Fitting a minibinder to an Orf172 domain protein

A phenylalanine in a loop is the landmark of this binding site, with a methionine and an isoleucine on the helix beside it. The target is a bacteriophage T5 Orf172 DNA-binding domain-containing protein from Hyphomicrobiales, and the binder is a 73-residue miniprotein. Nothing here is measured: the structures are models, and every verdict on binding is a prediction from scoring the modeled interface.

Target sequence: MADIVYILTNEAMPGLIKIGCTNGELASRIRQLYSTGVPLPFELFYACEVSNCASVENRLHDAFGDHRISKGREFFRIAPERVKSALLLAEIREVRLGDEIFENTEVKAEVEAAKRRSRFRLSMIGVTPGSELQLAKDPKIICTTIDDGNKVDYLGDVTSLSDAALRAHNALGDDWPAVSGP

Starting binder: MIRYRSKEAAIAAVRAAPGWGLDEDEVVTLEAYEDPDDPNVLIVDFYFDRRDRPDEIDSAMRARTDYGFPEDQ

Predicted starting complex, target first:
């Protein structure tokens, strides 16, 4: 089995990542981390094979030690992209996983339900249906909220707030000569 | 209906709202501050930080709220 270093996230612990290693099966290791002390399953941000996973893990823990939450826990308050950048220095090859990180479809559904319950909703900040939102860069670009969740009417099209923001950003690019766009 | 004791309390509540995205691969970061043109209005800016493209959306979507987060019912 390969020596693997992994970076995990968890919906129950926003802003925190786990940096760990295994020389066994990665999906099984991730599923094992879902225990009575962890209210939601972990998800994989990035993983790769390295030549010595215990050594690489220890170096990462040392390098990012000032971001560690507690000496006895392998959790760090740091953007996972920064840790990935360091891990790439030791990477042999990326390891990718899909839904096999979940024990079954019911566990996956529990994670999706938890994401829905904890997701930002416009009602959390008192924005009621029918409210007008503006693009901060160009107040002439607007959308109108439809529901308590995240649905807005943008140019007659019902979509999510984040999709409306992306479309509005792209529309600003269309006012310039088209060189490239997202 | 949510009422706040002060603008500072309303701003703190907005900043403490969940930072989870509207879609699985996004993070929503909220900022709140007084409208410089109307001190009775709180501006809330929605920043979207896509995990795979952190600088794709460089502008906020903006809401204007009267003194925080009450539902007007």
């Amino acid at each position: 089995m390969a020596d693997i270093v992994y970076i995990l996230t968890n919906e129950a612990m926003p802003g925190l990542i786990k940096i760990g290693c295994t020389n066994g099966e990665l999906a099984s290791r991730i599923r094992q981390l879902y225990s009575t002390g962890v209210p939601l399953p972990f998800e994989l941000f990035y993983a790769c094979e390295v030549s010595n996973c215990a050594s690489v893990e220890n170096r990462l823990h040392d390098a990012f030690g000032d971001h560690r939450i507690s000496k006895g826990r392998e959790f760090f308050r740091i953007a996972p992209e920064r840790v990935k950048s360091a891990l790439l220095l030791a990477e042999i090859r990326e390891v990718r996983l899909g839904d096999e990180i979940f024990e079954n479809t019911e566990v996956k559904a529990e994670v999706e339900a938890a994401k829905r319950r904890s997701r930002f909703r416009l009602s959390m900040i008192g924005v009621t249906p029918g409210s007008e939102l503006q693009l901060a860069k160009d107040p002439k670009i607007i959308c109108t909220t439809i529901d308590d969740g995240n649905k807005v009417d943008y140019l007659g099209d019902v979509t999510s707030l984040s999709d409306a923001a992306l479309r509005a950003h792209n529309a600003l690019g269309d006012d310039w000569p088209a060189v490239s766009g997202p | 209906m949510i009422r706040y004791r002060s603008k500072e309390a309303a701003i703190a509540a907005v900043r403490a709202a969940p930072g989870w995205g509207l879609d699985e691969d996004e993070v929503v970061t909220l900022e709140a501050y007084e409208d410089p043109d109307d001190p009775n209005v709180l501006i809330v800016d929605f920043y979207f930080d896509r995990r795979d493209r952190p600088d794709e959306i460089d502008s906020a979507m903006r809401a204007r709220t009267d003194y925080g987060f009450p539902e007007d019912q």

At the start, the binder's V28, L30 and F46 lie against that phenylalanine, the target's F120. The binder's third strand pairs with a target strand at Q134, while its F48 meets the target helix around L161 and A165. Each mutant is made from, and compared with, the best design so far, called the reference.

What does P18L/L42H do, when the binder's loop residue P18 rests on the target's M124 and L42, in the second strand, has no lasting target contact? The mutant is far inferior by the score, and it cannot be placed reliably on the target. Losing the proline's stiffness or putting a polar ring in the strand might unsettle the binder, but the two effects cannot be separated.

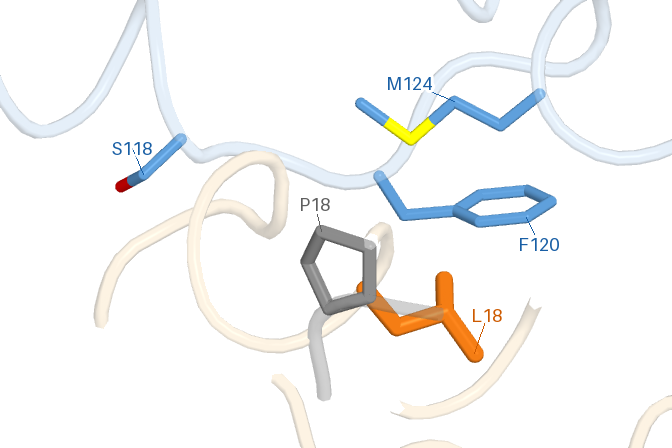
P18L laid onto the earlier pose near the target's S118, F120 and M124, with the old side chain gray, the new one orange and target residues blue. In every panel, a dashed line is a polar contact in that particular model; the discussion ignores those that don't recur across predictions.

How about P18L/W20F, which also replaces a loop tryptophan lying against the target's E11 and S118? This mutant is predicted to bind more weakly, again with an uncertain position on the target. The shared P18L falls under suspicion, though it has not been tested alone.

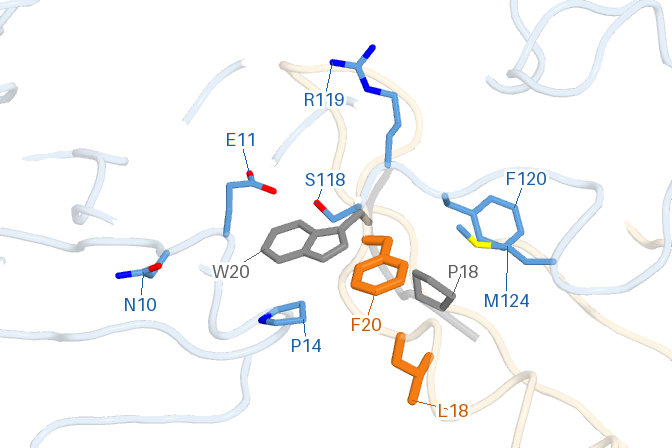
P18L/W20F with target residues including E11, S118, F120 and M124.

What follows from F48L/M61S? Both are strand positions: F48 covers the target's L161, S162 and A165, and M61 reaches between the target's L133 to L135 stretch and its L161 and A165. The result is inferior by the score, with no dependable model of the complex. Both replacements remove nonpolar bulk, which probably leaves this greasy patch poorly covered.

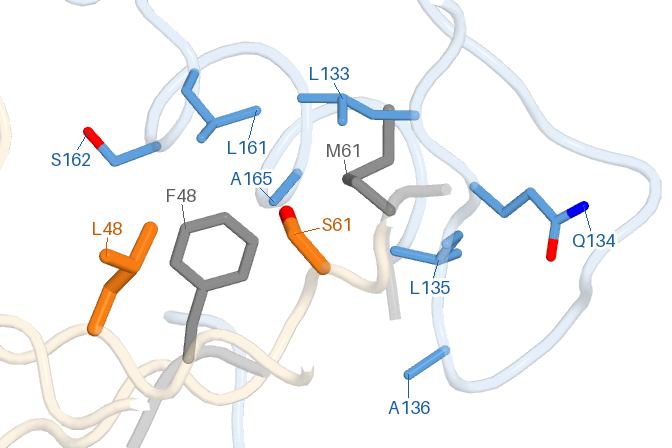
F48L/M61S with target residues including L133, L135, L161 and A165.

How does F46L/T65V fare? F46, in the second strand, touches the target's F120, L122 and I125, while T65, in the third, only grazes its I125 and V127. The mutant is predicted to bind more tightly and becomes the reference. L46 keeps F120 and I125 but gives up L122, V65 stays marginal, and the binder's D58 loses a salt bridge to the target's K137. These contacts do not explain the gain. Leucine may fit more comfortably, or valine may steady its strand.

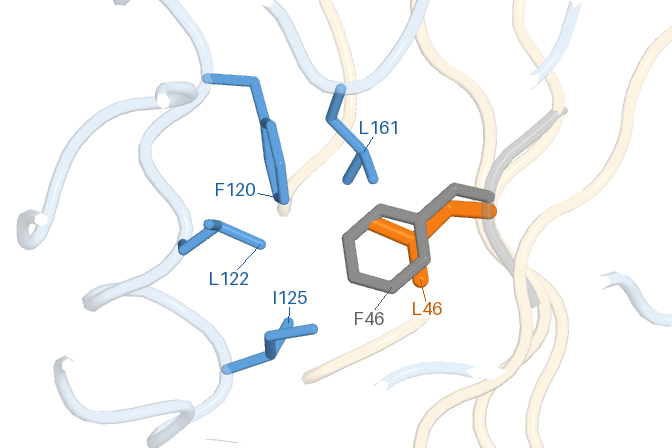
F46L beside the target's F120, L122, I125 and L161, with the old binder laid onto the new pose.

What happens with L22I/R51K/E56K/M61D? Among the loop residues, L22 touches the target's G149 and N150, and R51 and E56 have no consistent partner; M61 still sits between the target's strand and helix. Predicted binding is much weaker, and no trustworthy pose emerges. Burying an aspartate among leucines is a likely cost, although the other replacements could contribute.

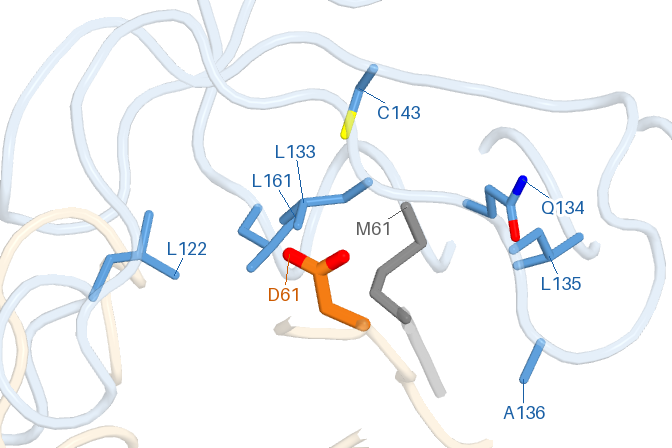
M61D laid onto the earlier pose, with target residues including L133, L135 and L161.

And L22R/E26Y/L30V/S59G? Alongside L22, this changes loop residue E26, hydrogen bonded to the target's S162; first-strand L30, against its F120; and loop residue S59, which skims its A165 and H169. The mutant is superior by the score, and all four replacements carry forward.

The binder shifts. R22 forms a salt bridge with the target's E11, and its backbone pairs with those of S118 and F120. Y26 leans on the target's S162, V30 reaches both F120 and I125, and G59 hardly makes contact. The binder's unchanged D23 also gains hydrogen bonds with the target's L161 and S162. Better seating of this loop plausibly helps, but no single replacement can take the credit.

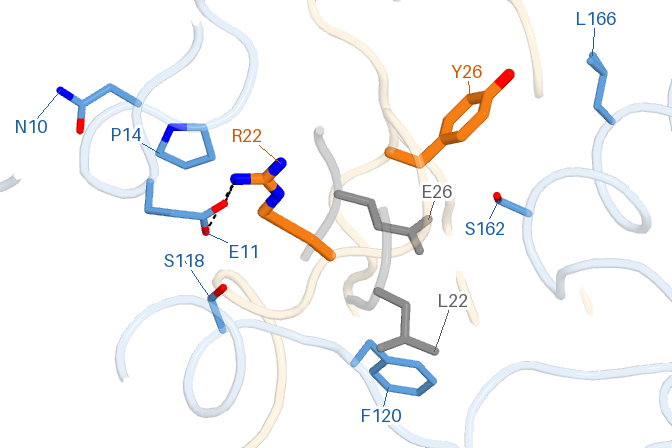
L22R and E26Y with target residues including E11, S118, F120 and S162.

Where does A17L/E24D/V28A/R53H lead? In the binder's loops, A17 touches the target's M124, E24 hydrogen bonds to its S160, and R53 has no regular contact; V28, in the first strand, meets the target's F120. By the score, the mutant is greatly inferior. L17 reaches F120 as well as M124, but A28 loses contact and D24 lets go of S160. The pose moves, and the binder's R22 and D23 lose bonds to the target backbone. The shorter side chains may fail to reach, or the leucine may push the loop aside.

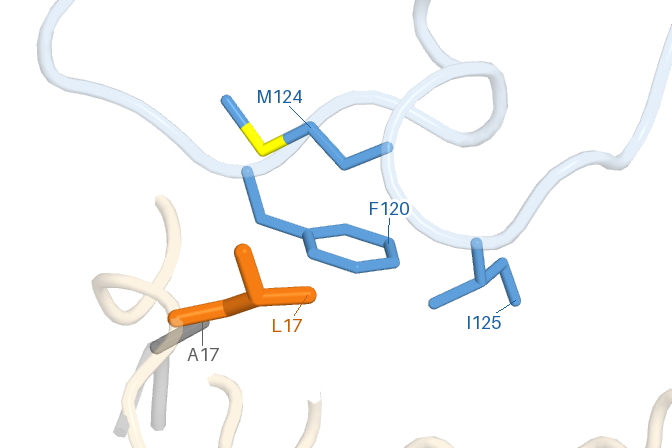
A17L near the target's F120, M124 and I125, with the old binder laid onto the new pose.

What of the loop replacements G21D/D58V? G21 brushes the target's S118 to F120 stretch, and in this reference D58 holds the target's K137 by a salt bridge and a backbone hydrogen bond. The mutant is predicted to bind far more weakly. In a shifted pose, V58 lies on the target's L166, D21 finds no partner, and R22 loses its salt bridge and backbone pairing. The loop may need glycine's flexibility, and valine cannot answer a lysine's charge.

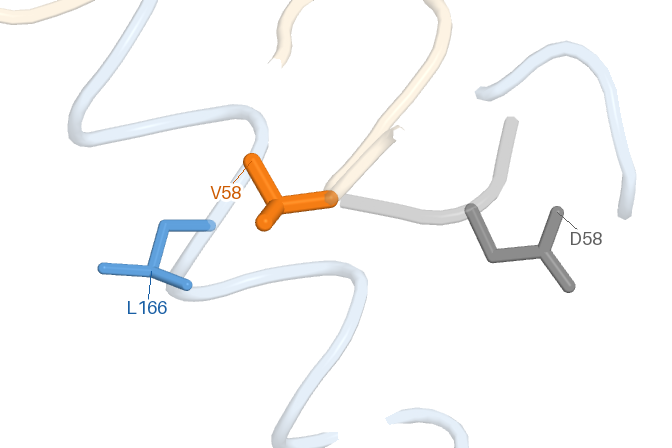
D58V and the target's L166, with the old binder laid onto the new pose.

How does the binder respond to V14F/D52A/M61L/R62W? Helix residue V14 touches the target's I125, and loop residue D52 just reaches its A79. In the third strand, M61 occupies its usual patch, while R62 pairs with the target's Q134 backbone and rests on A136. The outcome is far inferior by the score. F14 and A52 keep similar contacts, but L61 merely grazes A165, and W62 retains A136 without the backbone bond. A loosened third strand seems a reasonable explanation.

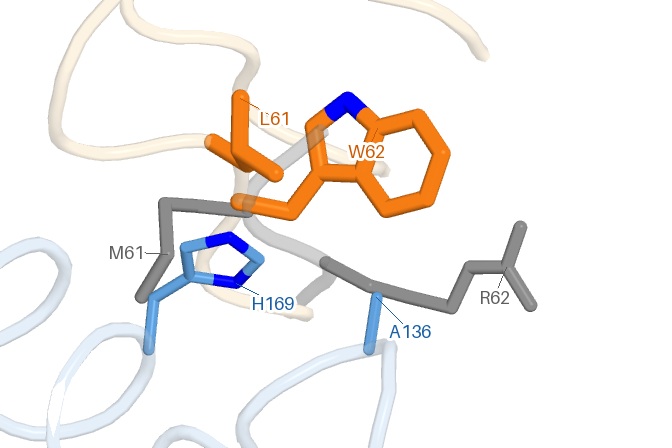
M61L and R62W with the target's A136 and H169, the old binder laid onto the new pose.

What does R22N/M61W bring, given R22's bonds to the target's E11, S118 and F120, and M61's place against its L133 to L135 and A165? Binding is predicted to be weaker. W61 actually touches more of the target, adding I142, C143, L161 and A164. N22 bonds to the target's F120 backbone and meets N150, but the salt bridge is gone, and the binder's D23 loses hydrogen bonds as the pose shifts. The extra packing apparently does not repay these losses, whichever replacement causes the shift.

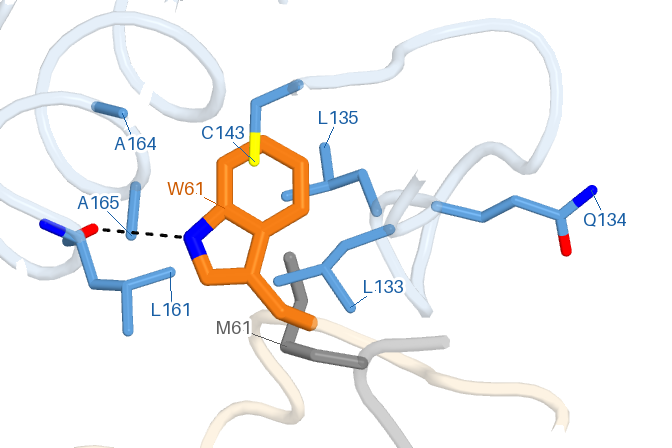
M61W among target residues including L133, L135, C143, L161 and A164.

What about D23T alone? This loop aspartate hydrogen bonds to the target's N150 and S162 and to the backbone of L161 and S162. The mutant is predicted to bind much more weakly and has no reliable placement. Aspartate is well suited to the exposed backbone NH groups at the start of a helix, and neutral, branched threonine probably cannot reproduce that network.

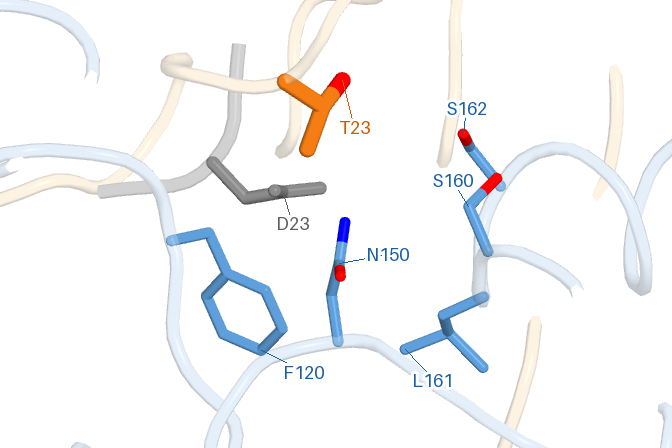
D23T with the target's F120, N150, S160, L161 and S162.

Does D52P matter, at a loop position that only brushes the target's A79? It does: the mutant is inferior by a wide margin in the score. P52 makes no lasting contact, the binder moves, and its E56 and I57 lose contacts with the target helix. Proline may bend the loop in a way that misplaces the residues after it.

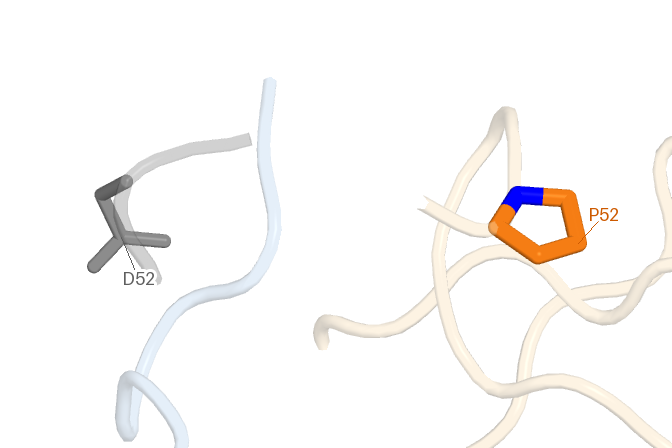
D52P with the old binder laid onto the new pose and no target residue near enough to draw.

How does D58Y do, replacing the loop aspartate paired with the target's K137? Predicted binding falls sharply. Y58 turns to the target's L166 and makes a backbone hydrogen bond to H169, while the shift costs the binder's R22 and D23 hydrogen bonds. As with valine here, trading the lysine for a nonpolar contact seems to draw the binder out of position.

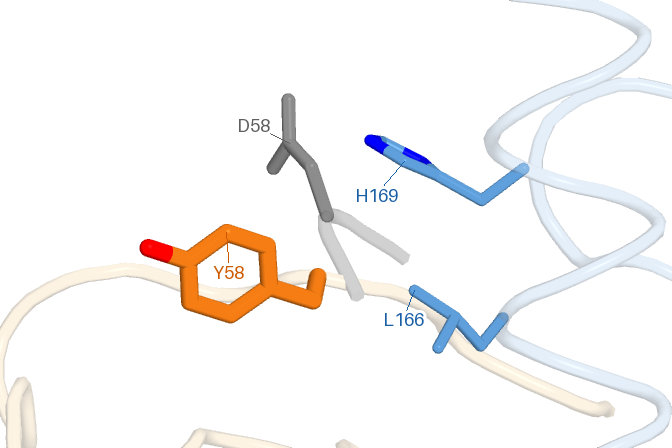
D58Y near the target's L166 and H169, with the old binder laid onto the new pose.

And R51P, where the loop arginine now lies against the target's R77? This mutant is superior by the score and becomes the reference. P51 has no persistent target contact. Elsewhere, the binder's W20 gains the target's F120 and I125, though V14 leaves I125 and E56 loses its bond to H169. Relief of repulsion between the arginines is a likely reason, perhaps helped by a stiffer loop.

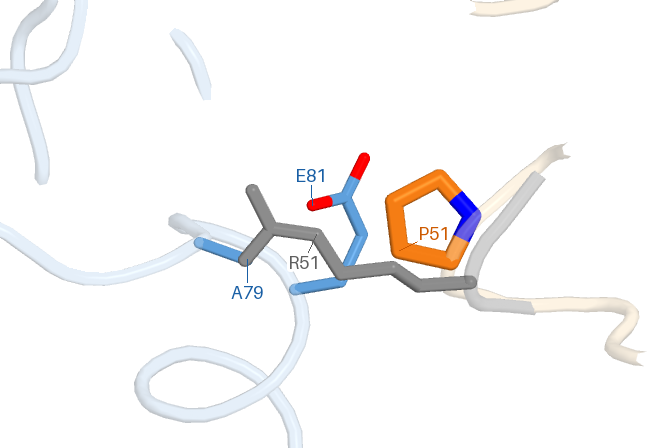
R51P near the target's A79 and E81, with the old binder laid onto the new pose.

What comes of E24H/L46F/D58G/G59A? In the loops, E24 bonds to the target's R119 and S160, D58 holds its K137, and G59 skims K137 and H169; strand residue L46 meets the target's F120 and I125. The mutant is predicted to bind far more weakly. F46 adds the target's L122 and L161, and A59 settles on A165 and H169. However, H24 makes only glancing contact, G58 makes no steady one, and R22 loses its backbone pairing. The lost polar bonds probably outweigh the added packing.

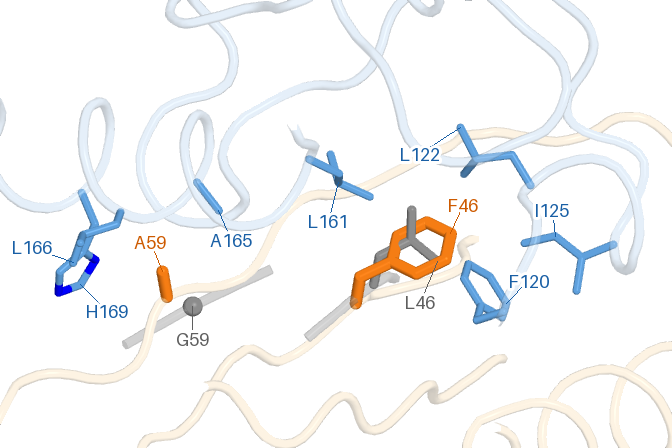
L46F and G59A with target residues including F120, L122, I125, A165 and H169.

The best design overall is the R51P mutant, which carries L22R/E26Y/L30V/F46L/R51P/S59G/T65V. Its interface is modeled with confidence, and it is predicted to bind much more tightly than the starting binder.

Final binder: MIRYRSKEAAIAAVRAAPGWGRDEDYVVTVEAYEDPDDPNVLIVDLYFDRPDRPDEIDGAMRARVDYGFPEDQ

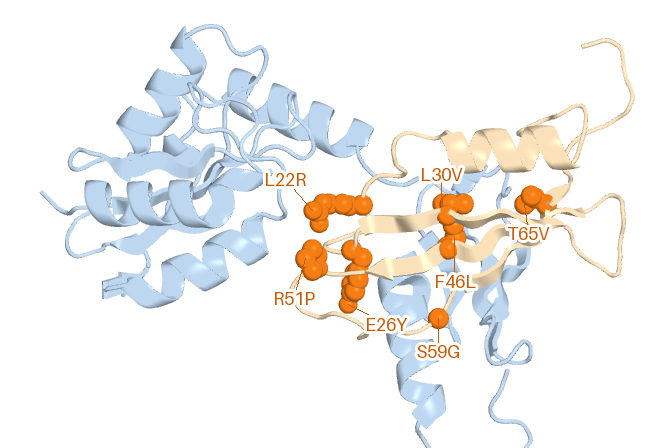
The final complex, with the target pale blue, the binder pale orange and side chains that differ from the start as orange spheres.

The predictions favor a nonpolar surface over the target's F120 and I125, supplied by the binder's W20 and modest aliphatic side chains at 28, 30, 44 and 46. They also favor keeping aromatic F48 against the target helix and flexible M61 between helix and strand. Every mutant that changes M61 is inferior by the score, although each carries other replacements too.

Polar contacts appear to hold this packing in register: the binder's D23 at the start of the target's L161 helix, E24 at its S160, acidic D58 at its K137, and backbone pairing through R22, A60 and R62. The predictions argue against a positive charge facing the target's R77, and they favor proline at binder position 51 but not at 52. Above all, they discourage giving up the aspartates at 23 and 58, or adding hydrophobic contact at the expense of these polar anchors.